# Reading a nanobody interface through its substitutions

The target was a bacterial 4-hydroxyphenylpyruvate dioxygenase.

Target sequence: MTINFNPLGTDGFEFVEYTAATDDGINDLKRLFDSLGFAEIAKHRSKEAWLYRQGDINFIVNAQPHSQAEEFARIHGPSVCGMAFRVEDAAKAMAHALENGGEQYVTEIGPMELSIPAIYGIGESLLYFVDRYGSSSIYDVDFKFYPDAQKRLAEQDVGSMNWTTLLTT

Starting nanobody, numbered sequentially along the chain: DVQLVESGGGVVQPGGSLRLSCVASGYTGSFLAMGWYRQAPGKEREKVAHILLFGSPLYADSAKGRFTISRDESKNTVYLQMNSLRPEDTAAYYCRAISLYSLDFYWGQGTLVTVSS

Modelled complex:
Amino acid sequence: MTINFNPLGTDGFEFVEYTAATDDGINDLKRLFDSLGFAEIAKHRSKEAWLYRQGDINFIVNAQPHSQAEEFARIHGPSVCGMAFRVEDAAKAMAHALENGGEQYVTEIGPMELSIPAIYGIGESLLYFVDRYGSSSIYDVDFKFYPDAQKRLAEQDVGSMNWTTLLTT
Amino acid sequence: DVQLVESGGGVVQPGGSLRLSCVASGYTGSFLAMGWYRQAPGKEREKVAHILLFGSPLYADSAKGRFTISRDESKNTVYLQMNSLRPEDTAAYYCRAISLYSLDFYWGQGTLVTVSS
Repeated sequence: MTINFNPLGTDGFEFVEYTAATDDGINDLKRLFDSLGFAEIAKHRSKEAWLYRQGDINFIVNAQPHSQAEEFARIHGPSVCGMAFRVEDAAKAMAHALENGGEQYVTEIGPMELSIPAIYGIGESLLYFVDRYGSSSIYDVDFKFYPDAQKRLAEQDVGSMNWTTLLTT
Repeated sequence: DVQLVESGGGVVQPGGSLRLSCVASGYTGSFLAMGWYRQAPGKEREKVAHILLFGSPLYADSAKGRFTISRDESKNTVYLQMNSLRPEDTAAYYCRAISLYSLDFYWGQGTLVTVSS
């Protein structure tokens, strides 16, 4: 799989997933995203993961023990452990990635979890293909939104969103 | 070796304008955020403005309406246009960048802005 999956050729990312090796590191991530204007609006129903949002931008803080994210953080420290690309058809995107040498990420899916196709990226990070966005939110399945989520979002001072820079390294 | 180099500081009269620039070198990836902080003598460093990779500028209350942060999309460069300067804006201004993947923090050496008659 080439590192240039061409995010500039798509309309953008659905979410970016961050992790850290320690509870203090996770708390530092949360404070950083707060300082950058993101609001914590939901927690994963069954995992130690939190959804941060600013406008159309979604960040997930993942602190789930015994997970790919924990292993990634142990090796790399605080960092992006996953990125989700918006695609028209996730199955077609996966098939294309596999034909071009990508390696599928295979894991067990819990009873209340979405199965989002993913491949390995740089450093064994995950690249997800999401074809459900807009009015049909993938977050509604896996996350429980806080009662004041809409208030937190309405209190933000956001500009226009712009996905003009390639996000891979 | 990542370096942030600020420029554009100087001495200006109240009501004047300055444009600060910060150029990142030695880094080939993307920054999640670039921004400006300032520190007046005897005071804590405080945020002035930042701009996210996704183009969302955010300003401290003291900067809203007078300062504009912008980014040159091709060059890892961030600018701070400072208008209607006041003596209270006198400070060392520091550029900060946060790497997208590893969330490493980088600081410039600072550029001095003095607003006085």

All structures and binding effects described here were computed, and none should be taken as an experimental measurement.

## 1. L103I

L103I, in CDR3, was predicted to improve binding over the starting design. Leucine had rested against target Y18 and L32, and isoleucine kept both while also reaching target L29. The pose shifted, bringing binder I98 against target L36. Isoleucine branches closer to the backbone, a shape that may have suited this hydrophobic patch better. This mutant became the reference, the design to beat.

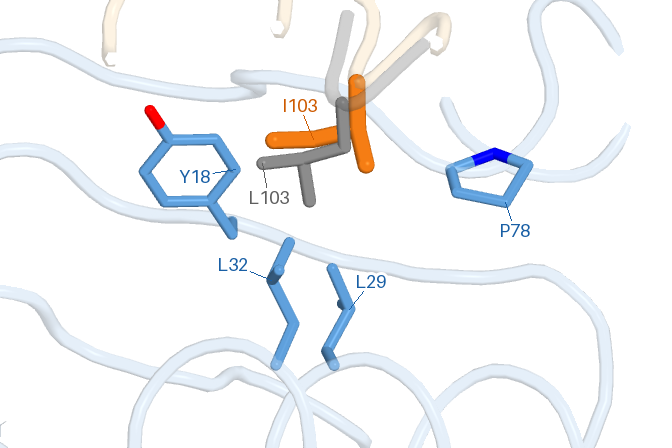
L103I with target Y18, L29, L32 and P78, showing the old side chain in gray, the new one in orange and target residues in blue. Each close-up shows one of several predicted models, with close polar atoms joined by dashes; the text counts only contacts that most of the models share.

## 2. A33P+F105L

Combining A33P in CDR1 with F105L in CDR3 was predicted to be strongly deleterious. Binder A33 had grazed target L36, and F105 had leaned on target L32, but the mutant could not be placed reliably. Proline may have disturbed the backbone, although the two effects could not be separated. Neither substitution was kept.

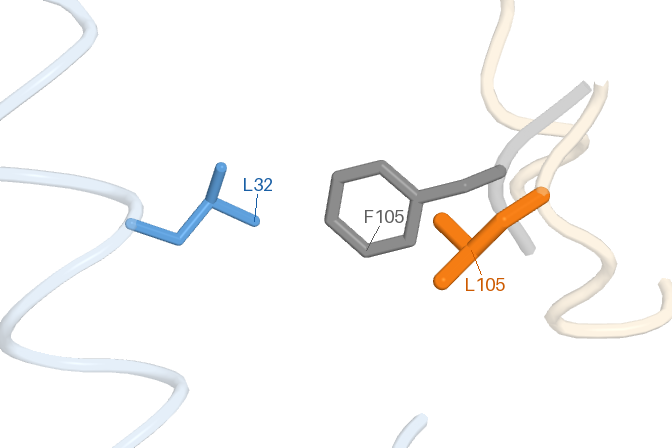
F105L beside target L32, with the mutant superimposed on the reference pose.

## 3. G55L

The CDR2 substitution G55L scored far below the reference. Glycine had made only glancing contact with target M161, and leucine left the model without a dependable pose. The loop may have needed glycine's small size or its unusual backbone freedom.

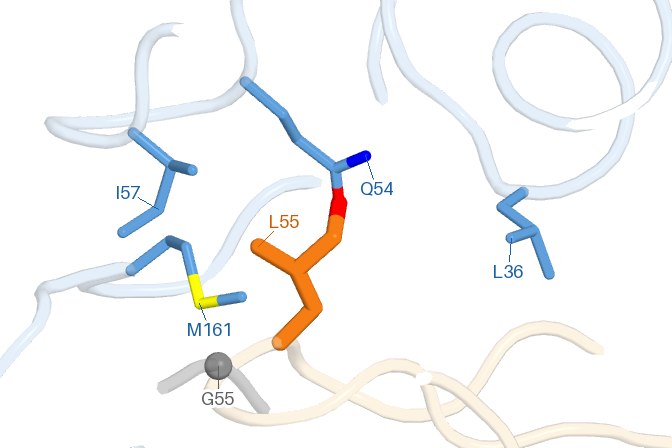
G55L with target L36, Q54, I57 and M161.

## 4. L52P+P57N

L52P+P57N, both in CDR2, made the nanobody much less likely to bind, by the model. Binder L52 had nestled against target L36 and F38, whereas P57 had no consistent partner. No trustworthy pose emerged. Adding one proline and removing another could have reshaped the loop, besides sacrificing the leucine's contacts.

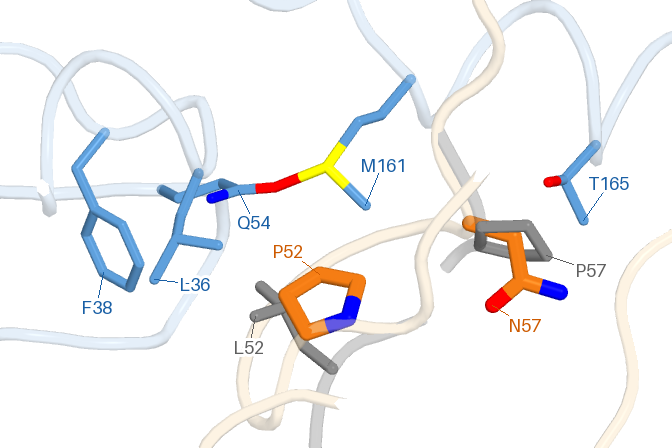
L52P+P57N overlaid on the reference pose, with target L36, F38, Q54, M161 and T165.

## 5. S56A+F105I

S56A in CDR2 together with F105I in CDR3 was computed to be favorable. Serine had only brushed target M161, while alanine settled against it, a sensible pairing of nonpolar side chains. Binder position 105 lost its steady contact with target L32, but the pose shifted and binder I98 picked up that residue. Either substitution could have driven the gain, and both entered the new reference.

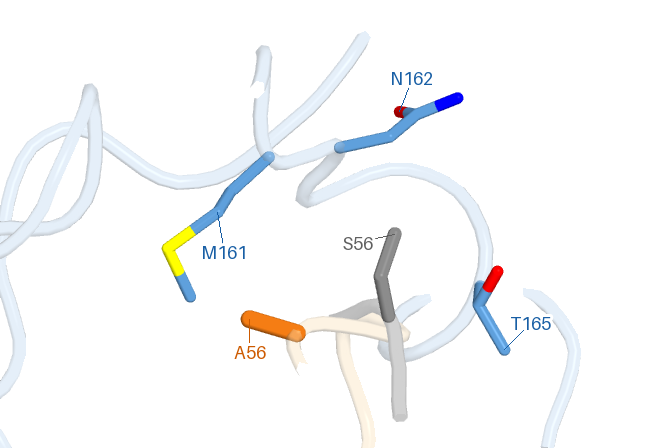
S56A with target M161, N162 and T165.

## 6. L53Y+F54Y

The CDR2 pair L53Y+F54Y was predicted to impair binding and was dropped. Binder position 53 traded target L166 for L8. At position 54, tyrosine retained target I57 and W163 but lost M161 and L166. Hydroxyl groups may have been a poor match for this largely nonpolar surface, though neither tyrosine was tested alone.

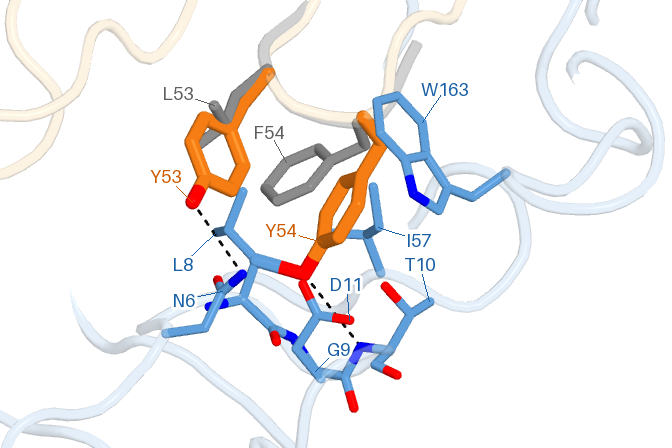
L53Y+F54Y with target residues including L8, I57 and W163.

## 7. S102L

S102L, in CDR3, scored below the reference. Serine and leucine both merely skimmed target P78 and S79, so the extra hydrophobic bulk bought no real packing. The contacts did not explain the decline.

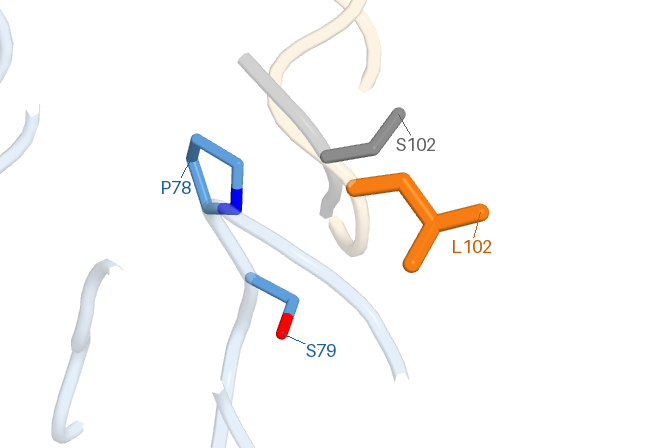
S102L beside target P78 and S79.

## 8. I103A

Trimming CDR3 with I103A was computed to be highly unfavorable. Isoleucine had bridged target Y18, L29 and L32, whereas the mutant adopted a different pose, with alanine against target K92. A lone methyl group was probably too small to anchor the loop in the original patch.

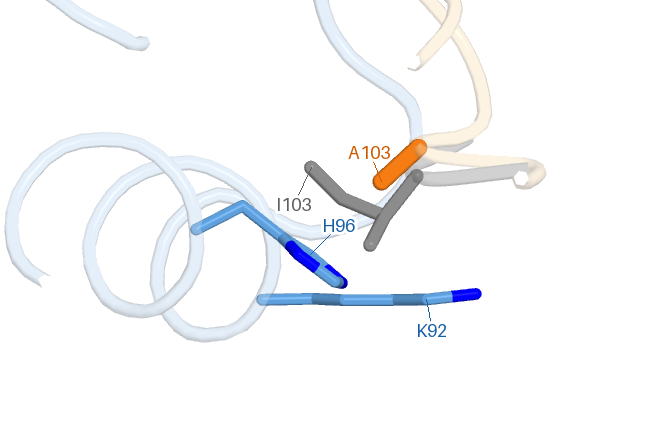
I103A with target K92 and H96, with the previous binder superimposed on the new pose.

## 9. H50Q+S102Y

H50Q in CDR2 plus S102Y in CDR3 was predicted to impair binding severely. Like histidine, glutamine lay against target L36 and hydrogen-bonded to its backbone. Tyrosine replaced serine's faint contacts with packing against target H76 and S79. These contacts offered no clear reason for so large a loss, and neither substitution could be singled out.

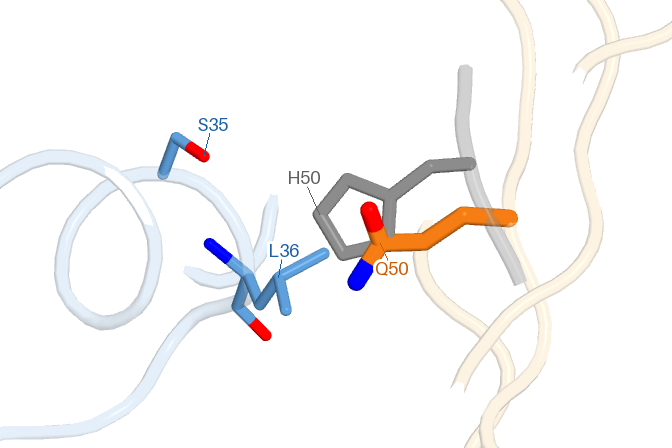
H50Q beside target S35 and L36.

## 10. I103L

I103L, which restored the original CDR3 residue, scored far below the reference. Leucine now met target Y18, L29 and L32, just as isoleucine had, and added F33. Touching more residues was evidently not enough. As in the first mutant, isoleucine was preferred over its isomer, suggesting that shape mattered.

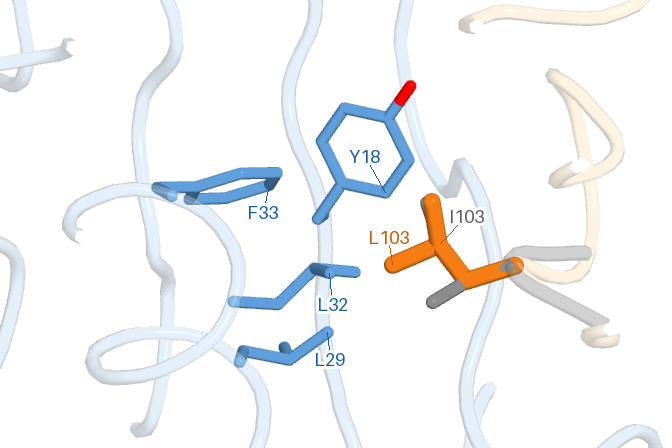
I103L with target Y18, L29, L32 and F33.

## 11. L52H+S102R

L52H in CDR2 combined with S102R in CDR3 was predicted to be deleterious. Histidine kept leucine's contact with target L36, added F38 and Q54, and formed hydrogen bonds to Q54 and the L36 backbone. Arginine reached beyond serine's light contacts to bond with the backbone of target H76.

Nearby, binder H50 switched its hydrogen bond from the backbone of target L36 to that of S35. Binder A33 and L58 gained contact with target L36, while binder I98 lost it. The new hydrogen bonds may not have repaid the cost of taking polar groups out of water. The reference stood.

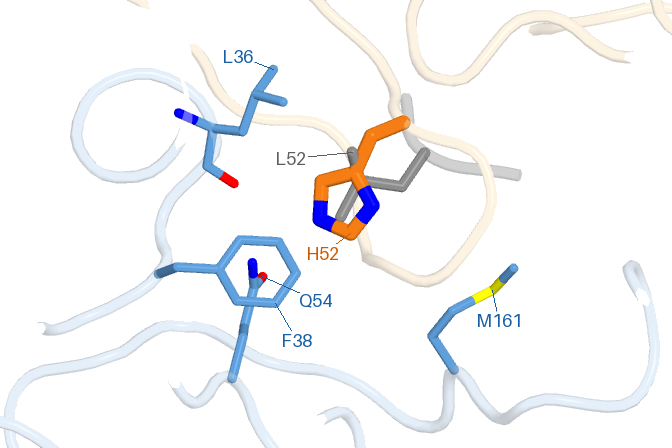
L52H with target L36, F38, Q54 and M161.

## 12. L53S+F54Y

With L53S+F54Y in CDR2, the model found binding much less likely. Serine gave up leucine's contact with target L166 and scarcely reached T164. Tyrosine held on to target I57 but lost M161, W163 and L166. This pair fared worse than L53Y+F54Y, suggesting that a small polar residue at position 53 further eroded the hydrophobic cluster.

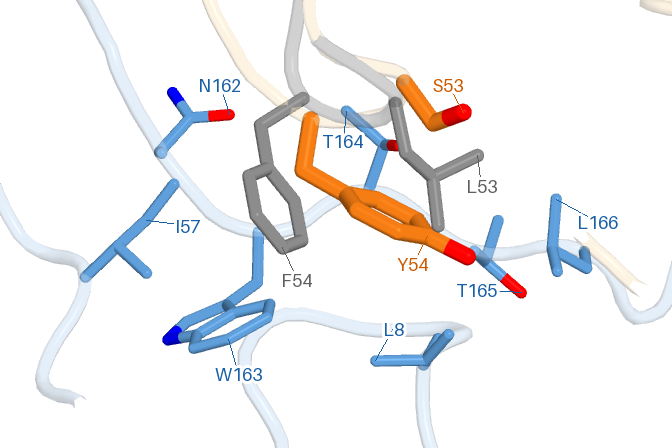
L53S+F54Y with target residues including I57, W163, T164 and L166.

## 13. L100F

L100F, in CDR3, was predicted to be beneficial. The hydrogen bond from its backbone to target Y18 survived, while side-chain packing moved from target L166 to V16. The larger, flat ring may have filled the space beside this target strand more snugly. The mutant became the reference.

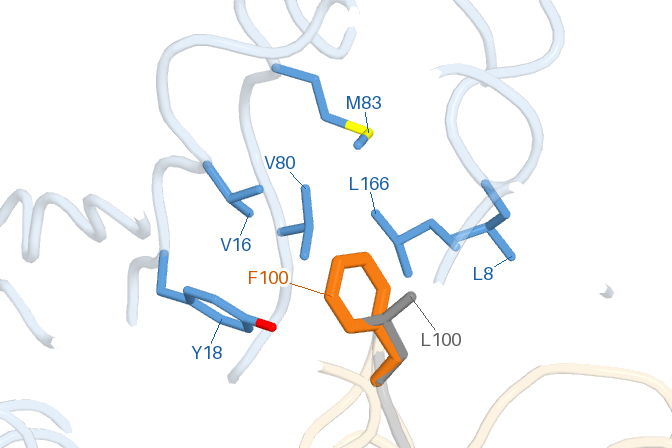
L100F with target L8, V16, Y18, V80, M83 and L166.

## 14. I103M

I103M, in CDR3, was computed to be unfavorable. Methionine preserved isoleucine's contacts with target Y18, L29 and L32 and extended to F33. Binder L52 also gained target F38, and binder F100 gained target L166. Despite these additions, the flexible chain may have been a poorer anchor than compact isoleucine, which was retained.

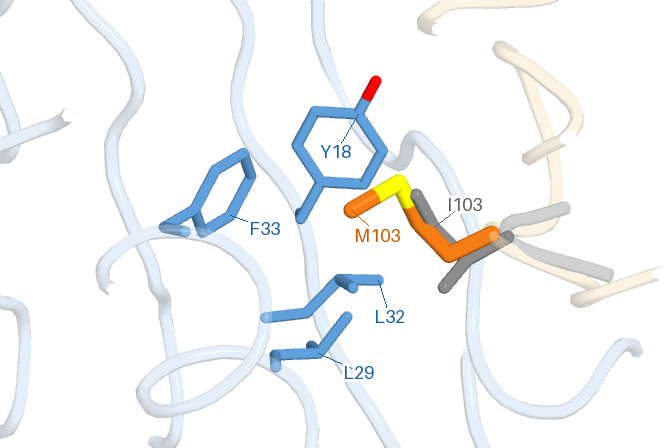
I103M with target Y18, L29, L32 and F33.

## 15. I98V

I98V, in CDR3, was predicted to be roughly neutral. The shorter valine still touched target L32 but no longer reached L36. That contact seemed dispensable, perhaps because other binder residues already surrounded target L36. The reference kept isoleucine.

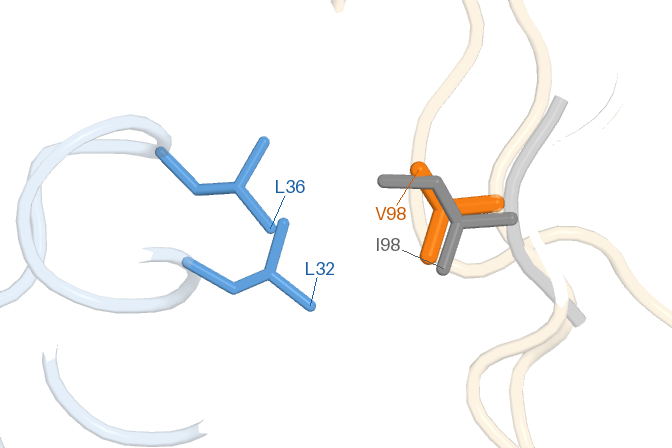
I98V beside target L32 and L36.

## 16. Y101F

The CDR3 substitution Y101F scored about level with the reference and was not adopted. Phenylalanine maintained both the packing and the backbone-to-backbone hydrogen bond with target V80, and added contact with target I3. The tyrosine hydroxyl appeared to contribute little.

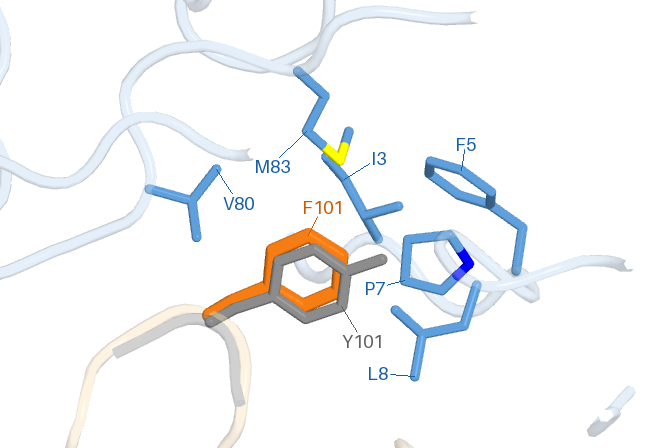
Y101F with target I3, F5, P7, L8, V80 and M83.

## The resulting design

The best design carried S56A+L100F+I103 in place of the original leucine, together with F105I, and was predicted to bind far better than the starting nanobody. Its interface was modelled with confidence.

Final sequence: DVQLVESGGGVVQPGGSLRLSCVASGYTGSFLAMGWYRQAPGKEREKVAHILLFGAPLYADSAKGRFTISRDESKNTVYLQMNSLRPEDTAAYYCRAISFYSIDIYWGQGTLVTVSS

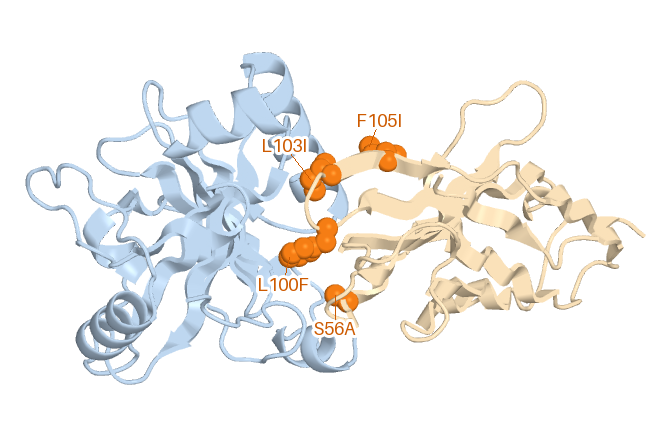
The final complex, with the target in pale blue, the binder in pale orange and side chains that differ from the start as orange spheres.

## What this target wants from a binder

The predictions favored a well-fitted hydrophobic surface, supported by hydrogen bonds involving backbone atoms. In CDR3, the clearest preference was for isoleucine at position 103, against target Y18, L29 and L32, where alanine, leucine and methionine all fared worse. Phenylalanine was preferred over leucine at binder position 100, beside target V16. Position 101 accepted tyrosine or phenylalanine against target V80, and position 98 accepted isoleucine or valine.

In CDR2, the favored arrangement was nonpolar L53, F54 and A56, together covering target I57, F59, M161, W163 and L166, with glycine at binder position 55. Alanine 56 was only tested alongside F105I, so its own contribution remained uncertain. Binder L32, A33, H50 and L52 surrounded target L36, while binder H50 and K47 hydrogen-bonded to the target backbone at L36 and S35, respectively.

The predictions argued against bulk at binder position 55 and gave no support for enlarging S102. New prolines at positions 33 and 52, and more polar side chains at 52 to 54, also looked risky, although that evidence came only from paired substitutions. Extra contacts alone were a poor guide, since several mutants touched more of the target yet were predicted to bind less well.